The target was a CPCC family cysteine-rich protein from Pseudomonadota.

Target sequence: MIYPCRCCASPVFFSPPDGDYSVCPVCGWEDDPVQFADPDCRGGANEMSLNDAKRVCKGDGSGPIKRLW

Starting minibinder sequence: DEEKEAIEITLATFERAKNTVYARYDRLREKSKNEKALEMLEELAEVFAEGIARLSELIDRADDEDFERIARLFQEIQRIVRRILRIVEELEN

All structures, and every verdict on whether an edit helped, hurt or preserved binding, came from computation rather than measurement.

## Mutant 1: L85V

L85V lowered predicted affinity relative to the starting design, which was the first baseline (the best design so far). Binder L85, in helix 3, had rested against target V23 and L68. The mutant could not be placed reliably, but the shorter valine may have fitted this hydrophobic patch less well.

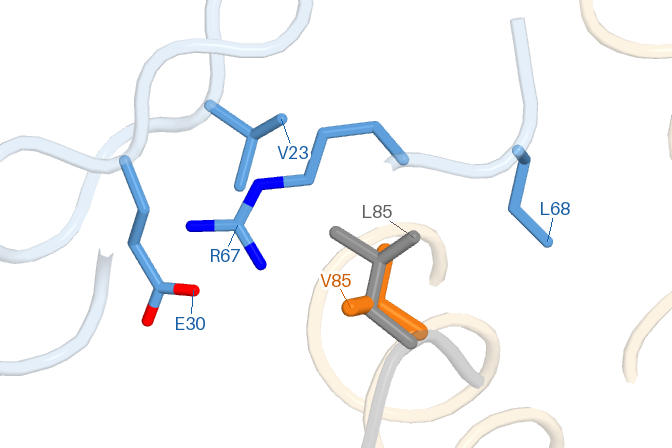
L85V beside target V23, E30, R67 and L68, with the old side chain in gray, the new one in orange and target residues in blue. Each close-up shows one of several predicted models, with close polar atoms joined by dashes; the text counts only contacts that most of the models share.

## Mutant 2: L85A

With L85A, the modelled interaction also weakened, and no dependable binding geometry emerged. Alanine retains only a methyl group, so it probably could not reach target V23 and L68 as leucine had. The baseline kept L85.

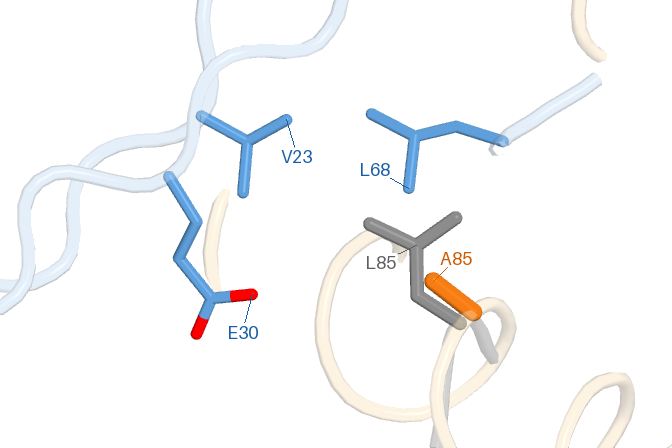
L85A, laid onto the earlier pose, near target V23, E30 and L68.

## Mutant 3: Q78N

Q78N increased predicted affinity and was carried forward. In helix 3, both glutamine and asparagine lay against target S22 and V23 and hydrogen-bonded to the V23 backbone. The unchanged contacts did not explain the gain, although a shorter amide may give up less flexibility in binding the same strand.

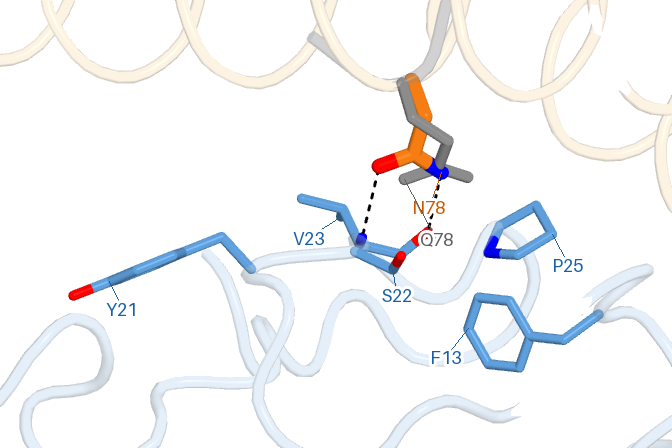
Q78N with target F13, Y21, S22, V23 and P25.

## Mutant 4: A6Q

A6Q left predicted affinity about the same and was not kept. Like alanine, the glutamine in helix 1 touched target I2, but the binder shifted. Binder T10 gained a hydrogen bond to the target P11 backbone and contact with target F14, while binder T13 moved from target P25 to V12. Binder E3 and I7 lost hold of target I2 and F14, respectively, so gains and losses may have cancelled.

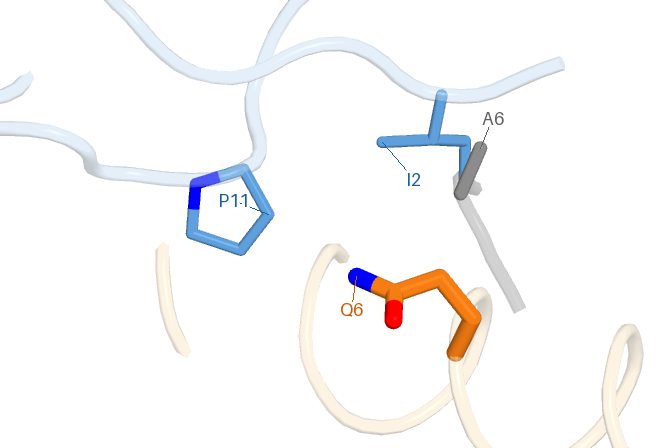
A6Q near target I2 and P11, with the old binder laid onto the new pose.

## Mutant 5: R82Y

R82Y was computed to be strongly unfavorable. In the baseline, this helix 3 arginine formed a salt bridge with target E30, hydrogen-bonded to the target Y21 backbone and lay along Y21 and V23. The mutant's placement was uncertain, but a neutral, rigid ring seemed unlikely to replace that combination of charge and reach.

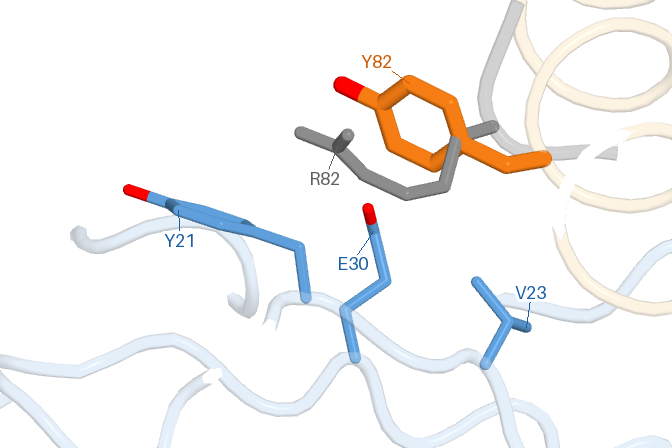
R82Y beside target Y21, V23 and E30.

## Mutant 6: A6K and L58I

Together, A6K and L58I decreased predicted affinity and gave no trustworthy pose. Binder A6 had touched target I2, whereas L58, in helix 2, had no consistent contact with the target. A charge beside a hydrophobic residue or a disturbance within the binder could have been responsible, and the edits were not tested separately.

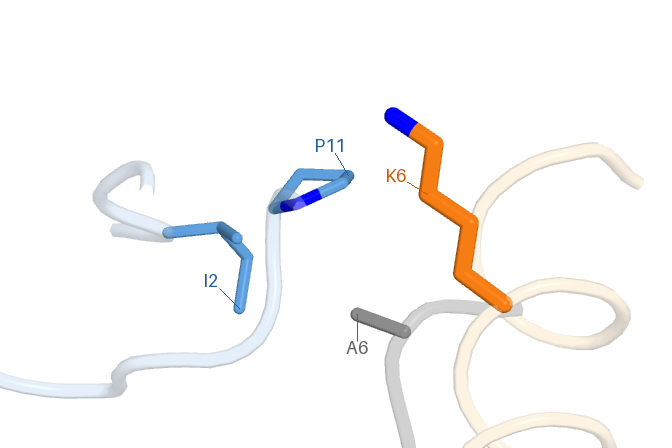
A6K, laid onto the earlier pose, near target I2 and P11.

## Mutant 7: R86H

R86H made no appreciable difference to the modelled interaction, so the baseline kept arginine. The salt bridge from this helix 3 position to target E30 became a hydrogen bond. Binder R24 gained contact with target L68, while binder T13 lost target V26 and binder R82 lost its bond to the target Y21 backbone. A polar partner for E30 appeared sufficient here, even without a full charge.

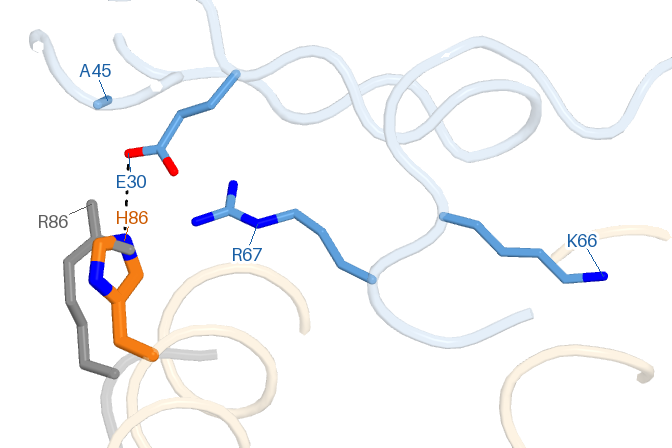
R86H with target E30, A45, K66 and R67.

## Mutant 8: F74V and L85F

The combination of F74V and L85F was computed to be unfavorable, and its binding geometry was unresolved. In the baseline's helix 3, F74 met target F13, F14 and P25, and L85 met target V23, K66 and L68. Valine may have left a gap at the first site, or phenylalanine may have crowded the second, but neither edit was isolated.

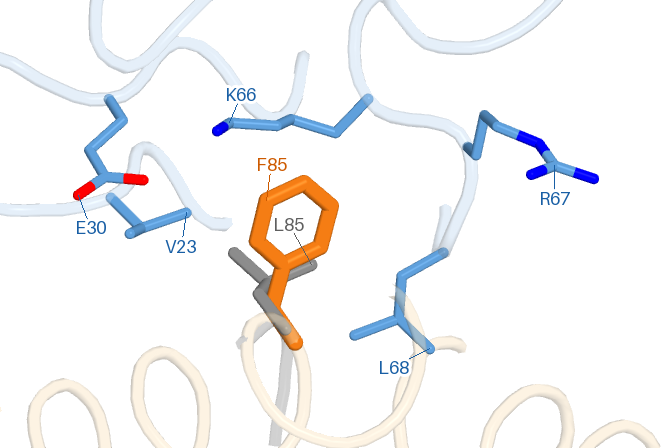
L85F, laid onto the earlier pose, among target V23, E30, K66, R67 and L68.

## Mutant 9: R82I

Predicted affinity fell with R82I, and the mutant found no well-defined position on the target. Isoleucine can form neither the salt bridge to target E30 nor the side-chain hydrogen bond to the target Y21 backbone. Together with R82Y, this suggested that nonpolar surface could not substitute for arginine's polar tip.

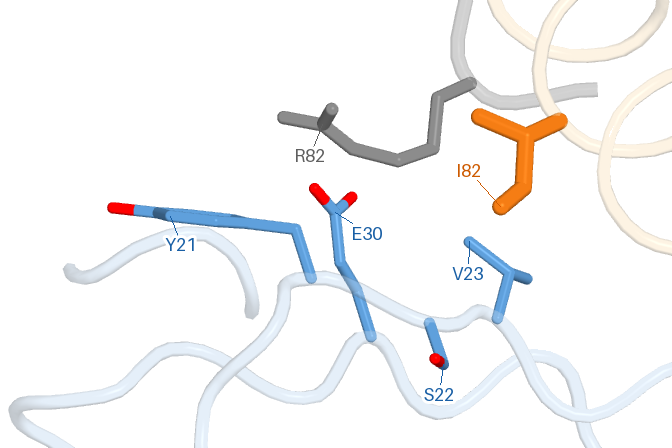
R82I beside target Y21, S22, V23 and E30.

## Mutant 10: A6V

A6V weakened the modelled interaction, and whether the contact with target I2 survived could not be established. Size alone was an unlikely cause, because glutamine had been tolerated. Valine branches close to the backbone, which may have suited the helix or the local fit poorly.

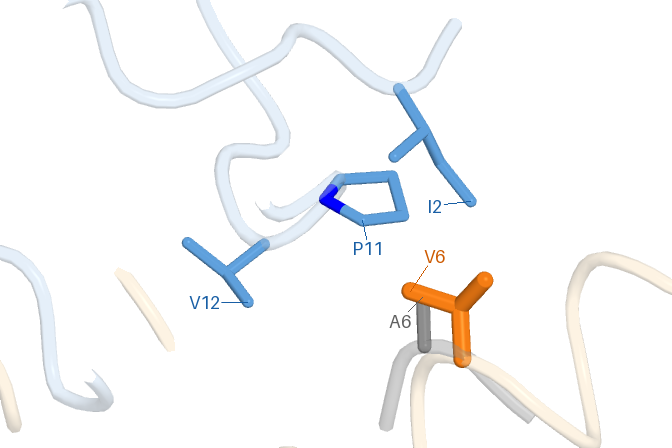
A6V near target I2, P11 and V12.

## Mutant 11: F74E

F74E reduced predicted affinity. Phenylalanine had touched target F13, F14 and P25, whereas glutamate retained only F14. Binder R82 also lost its bond to the target Y21 backbone, although binder R24 gained contact with target L68. A carboxylate was probably a poor match for a patch of aromatic and proline rings.

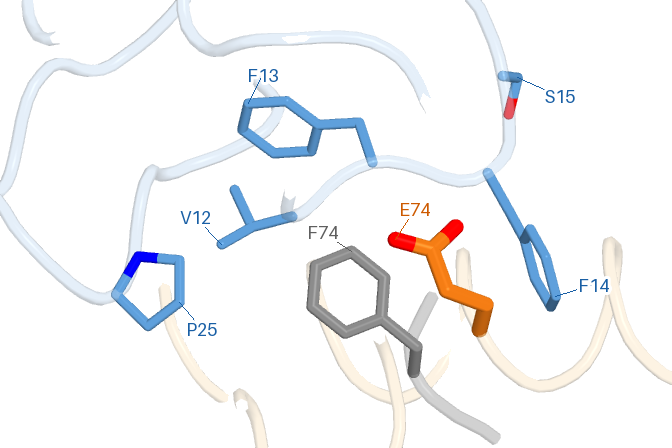
F74E among target V12, F13, F14, S15 and P25.

## Mutant 12: T10I

T10I strengthened the modelled interaction and joined Q78N in the baseline. The helix 1 threonine had touched target P25, while isoleucine settled against target V12 and F14. Binder E2 also gained contact with target I2. Replacing a hydroxyl with more hydrocarbon plausibly covered this nonpolar loop better.

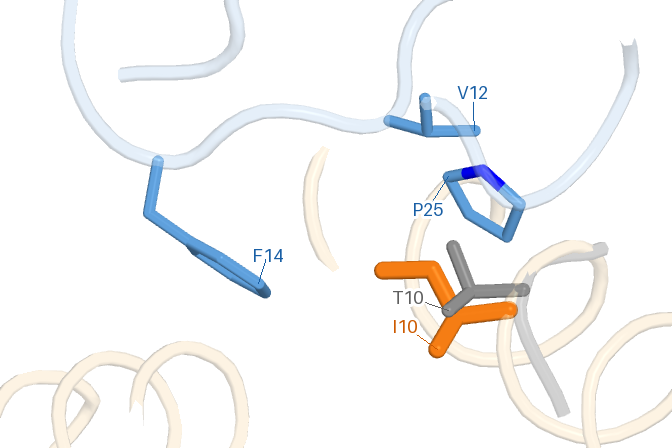
T10I with target V12, F14 and P25.

## Mutant 13: E3D

Predicted affinity dropped sharply with E3D. Near the start of helix 1, glutamate had hydrogen-bonded to the target M1 backbone and touched I2, but aspartate kept only the I2 contact. Binder E2, I9 and F74 also lost contact with target I2, V12 and P25, respectively. Since the charge was unchanged, the shorter reach was a likely cause.

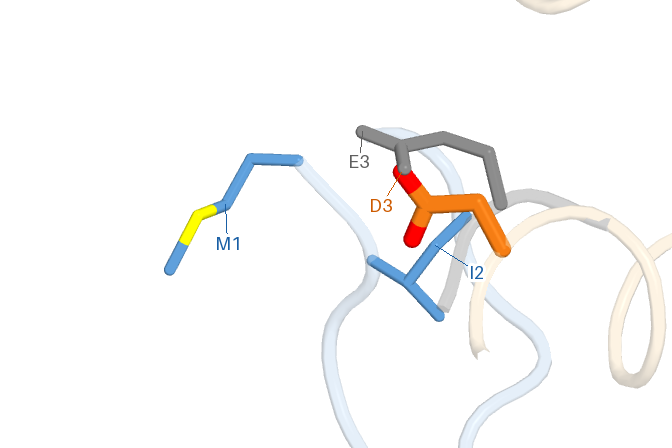
E3D beside target M1 and I2.

## Mutant 14: R24K

R24K was computed to be favorable and entered the baseline. The helix 1 arginine had hydrogen-bonded to the target R67 backbone and leaned on L68, whereas lysine only grazed both. Meanwhile, binder T20 gained a hydrogen bond to the target L68 backbone. The smaller side chain may have let this loop settle differently, since its own contacts did not explain the gain.

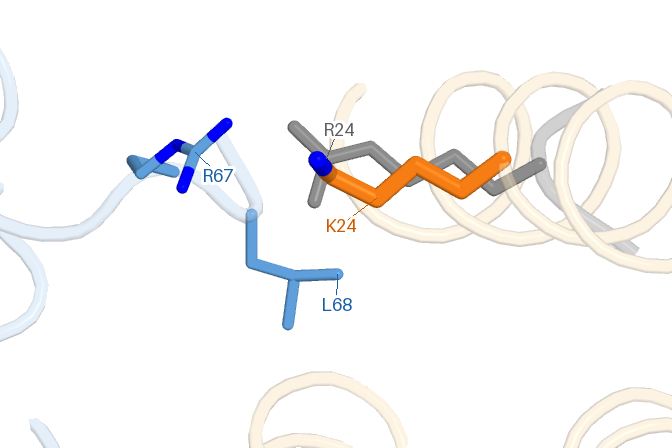
R24K beside target R67 and L68.

## Mutant 15: R86A

R86A made the modelled interaction weaker and was dropped. The salt bridge to target E30 disappeared, alanine made no lasting contact in its place, and binder I9 lost target P11. Given the neutral result with histidine, the cost probably came from losing a polar partner for E30.

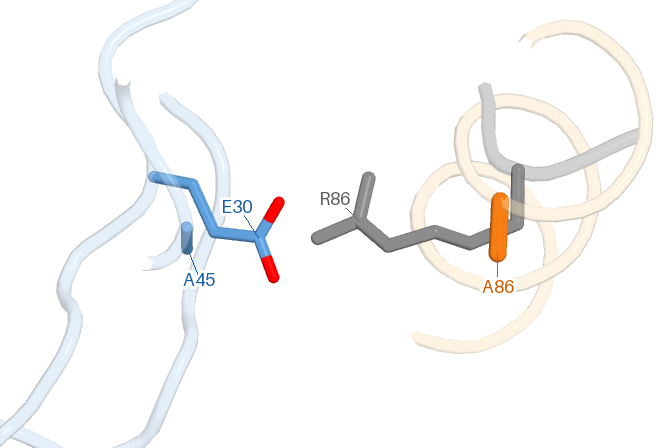
R86A near target E30 and A45.

## Mutant 16: E3D

E3D, now on the baseline containing K24, again caused a large decrease in predicted affinity. The hydrogen bond to the target M1 backbone was lost, and aspartate scarcely reached target I2. Binder E2 lost target I2, and binder I9 lost target P11 and V12. The repeat supported the inference that glutamate's length helped anchor this end of helix 1.

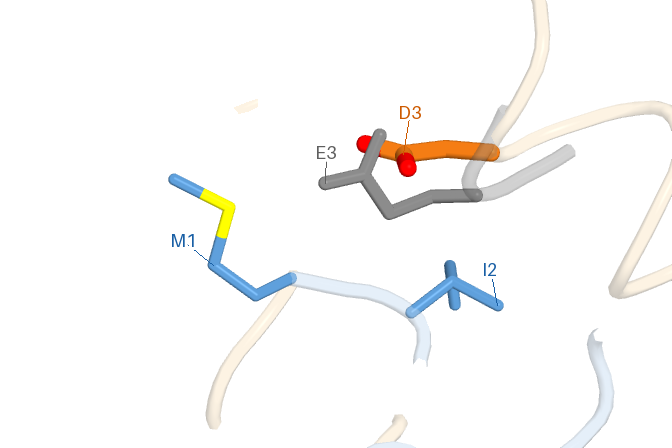
E3D with target M1 and I2.

## Mutant 17: L85K and E92Y

With L85K and E92Y, the modelled interaction became much weaker. Binder residue 85 left target V23, K66 and L68, instead forming a salt bridge with E30, hydrogen-bonding to N46 and touching W69. At the end of helix 3, Y92 lost the salt bridge that glutamate had made with target R67.

The binder shifted, bringing its K24 and I84 onto target W69 while its E2 and E3 left target I2 and its I9 left target P11. The new contacts evidently did not compensate, though the loss could not be assigned to either edit alone.

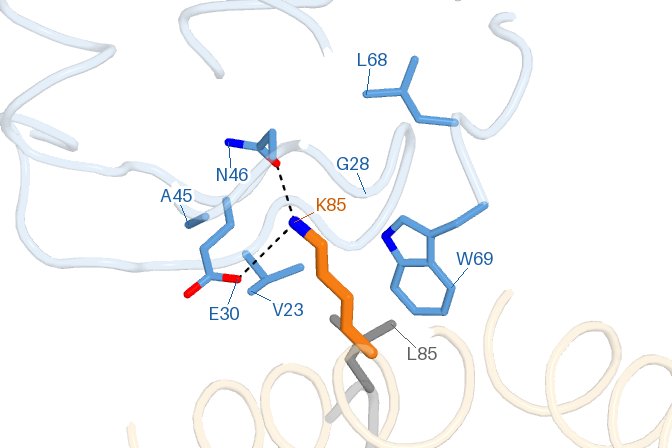
L85K among target V23, G28, E30, A45, N46, L68 and W69.

## Mutant 18: A17V and L85V

A17V with L85V produced a large increase in predicted affinity, and both were carried forward. In helix 1, A17 had touched only target W69, whereas V17 also reached L68. Binder V85 kept target K66 and exchanged V23 and L68 for W69. Binder I10 gained target P25, while binder T20 lost its hydrogen bond to target L68 and binder I84 lost contact with that residue.

Enlarging one side chain while trimming the other may have seated target L68 and W69 better between the helices. L85V alone had been computed to be unfavorable, but on an earlier baseline, so the credit could not be divided.

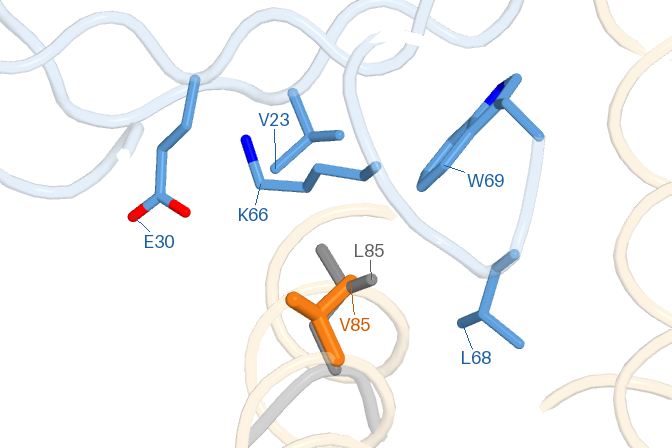
L85V with target V23, E30, K66, L68 and W69.

## Mutant 19: E92N

E92N greatly weakened the modelled interaction and left the binder's position uncertain. Glutamate had lain against target R67 and formed a salt bridge with it, which the shorter, neutral asparagine cannot do. Together with the mutant containing E92Y, this suggested that the charge pair mattered.

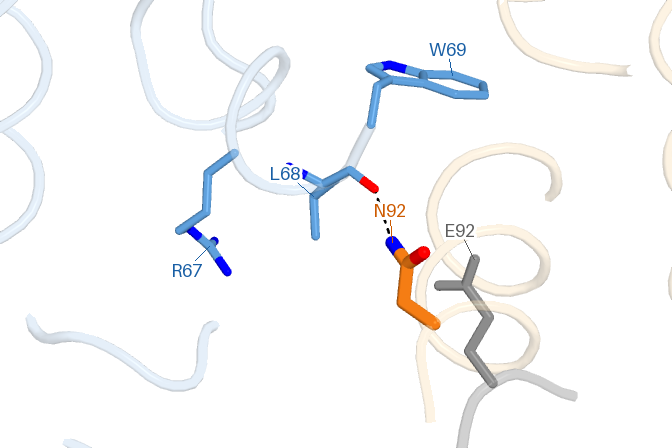
E92N near target R67, L68 and W69.

## Final design and target preferences

The best design was mutant 18, which carried T10I, A17V, R24K, Q78N and L85V. Its interface was modelled with confidence, and its predicted affinity was much higher than that of the starting design.

Final sequence: DEEKEAIEIILATFERVKNTVYAKYDRLREKSKNEKALEMLEELAEVFAEGIARLSELIDRADDEDFERIARLFQEINRIVRRIVRIVEELEN

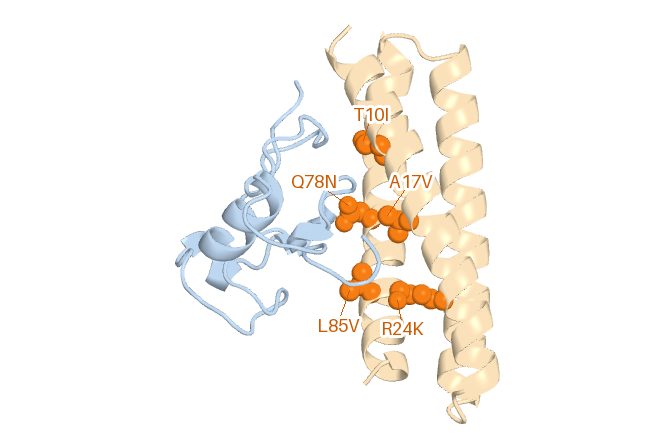
The final complex, with the target in pale blue, the binder in pale orange and side chains that differ from the start as orange spheres.

The predictions favored hydrophobic coverage of two target regions by helices 1 and 3. The patch around target V12, F13, F14 and P25 suited isoleucine at binder position 10 and phenylalanine at 74. The target's C-terminal loop, including L68 and W69, suited valines at 17 and 85 when introduced together, with lysine preferred to arginine at 24.

Around these regions, the predictions favored polar side chains of the appropriate length. These were glutamate at binder position 3 for the target M1 backbone, asparagine at 78 for the V23 backbone, arginine at 82 for E30 and the Y21 backbone, arginine or histidine at 86 for E30, and glutamate at 92 for R67.

They disfavored shortening binder E3, removing the charge at 82 or 92, leaving 86 without a polar group, and placing an acid at 74. Position 6 accepted alanine or glutamine better than valine, and position 85 favored a smaller side chain only when changed along with 17.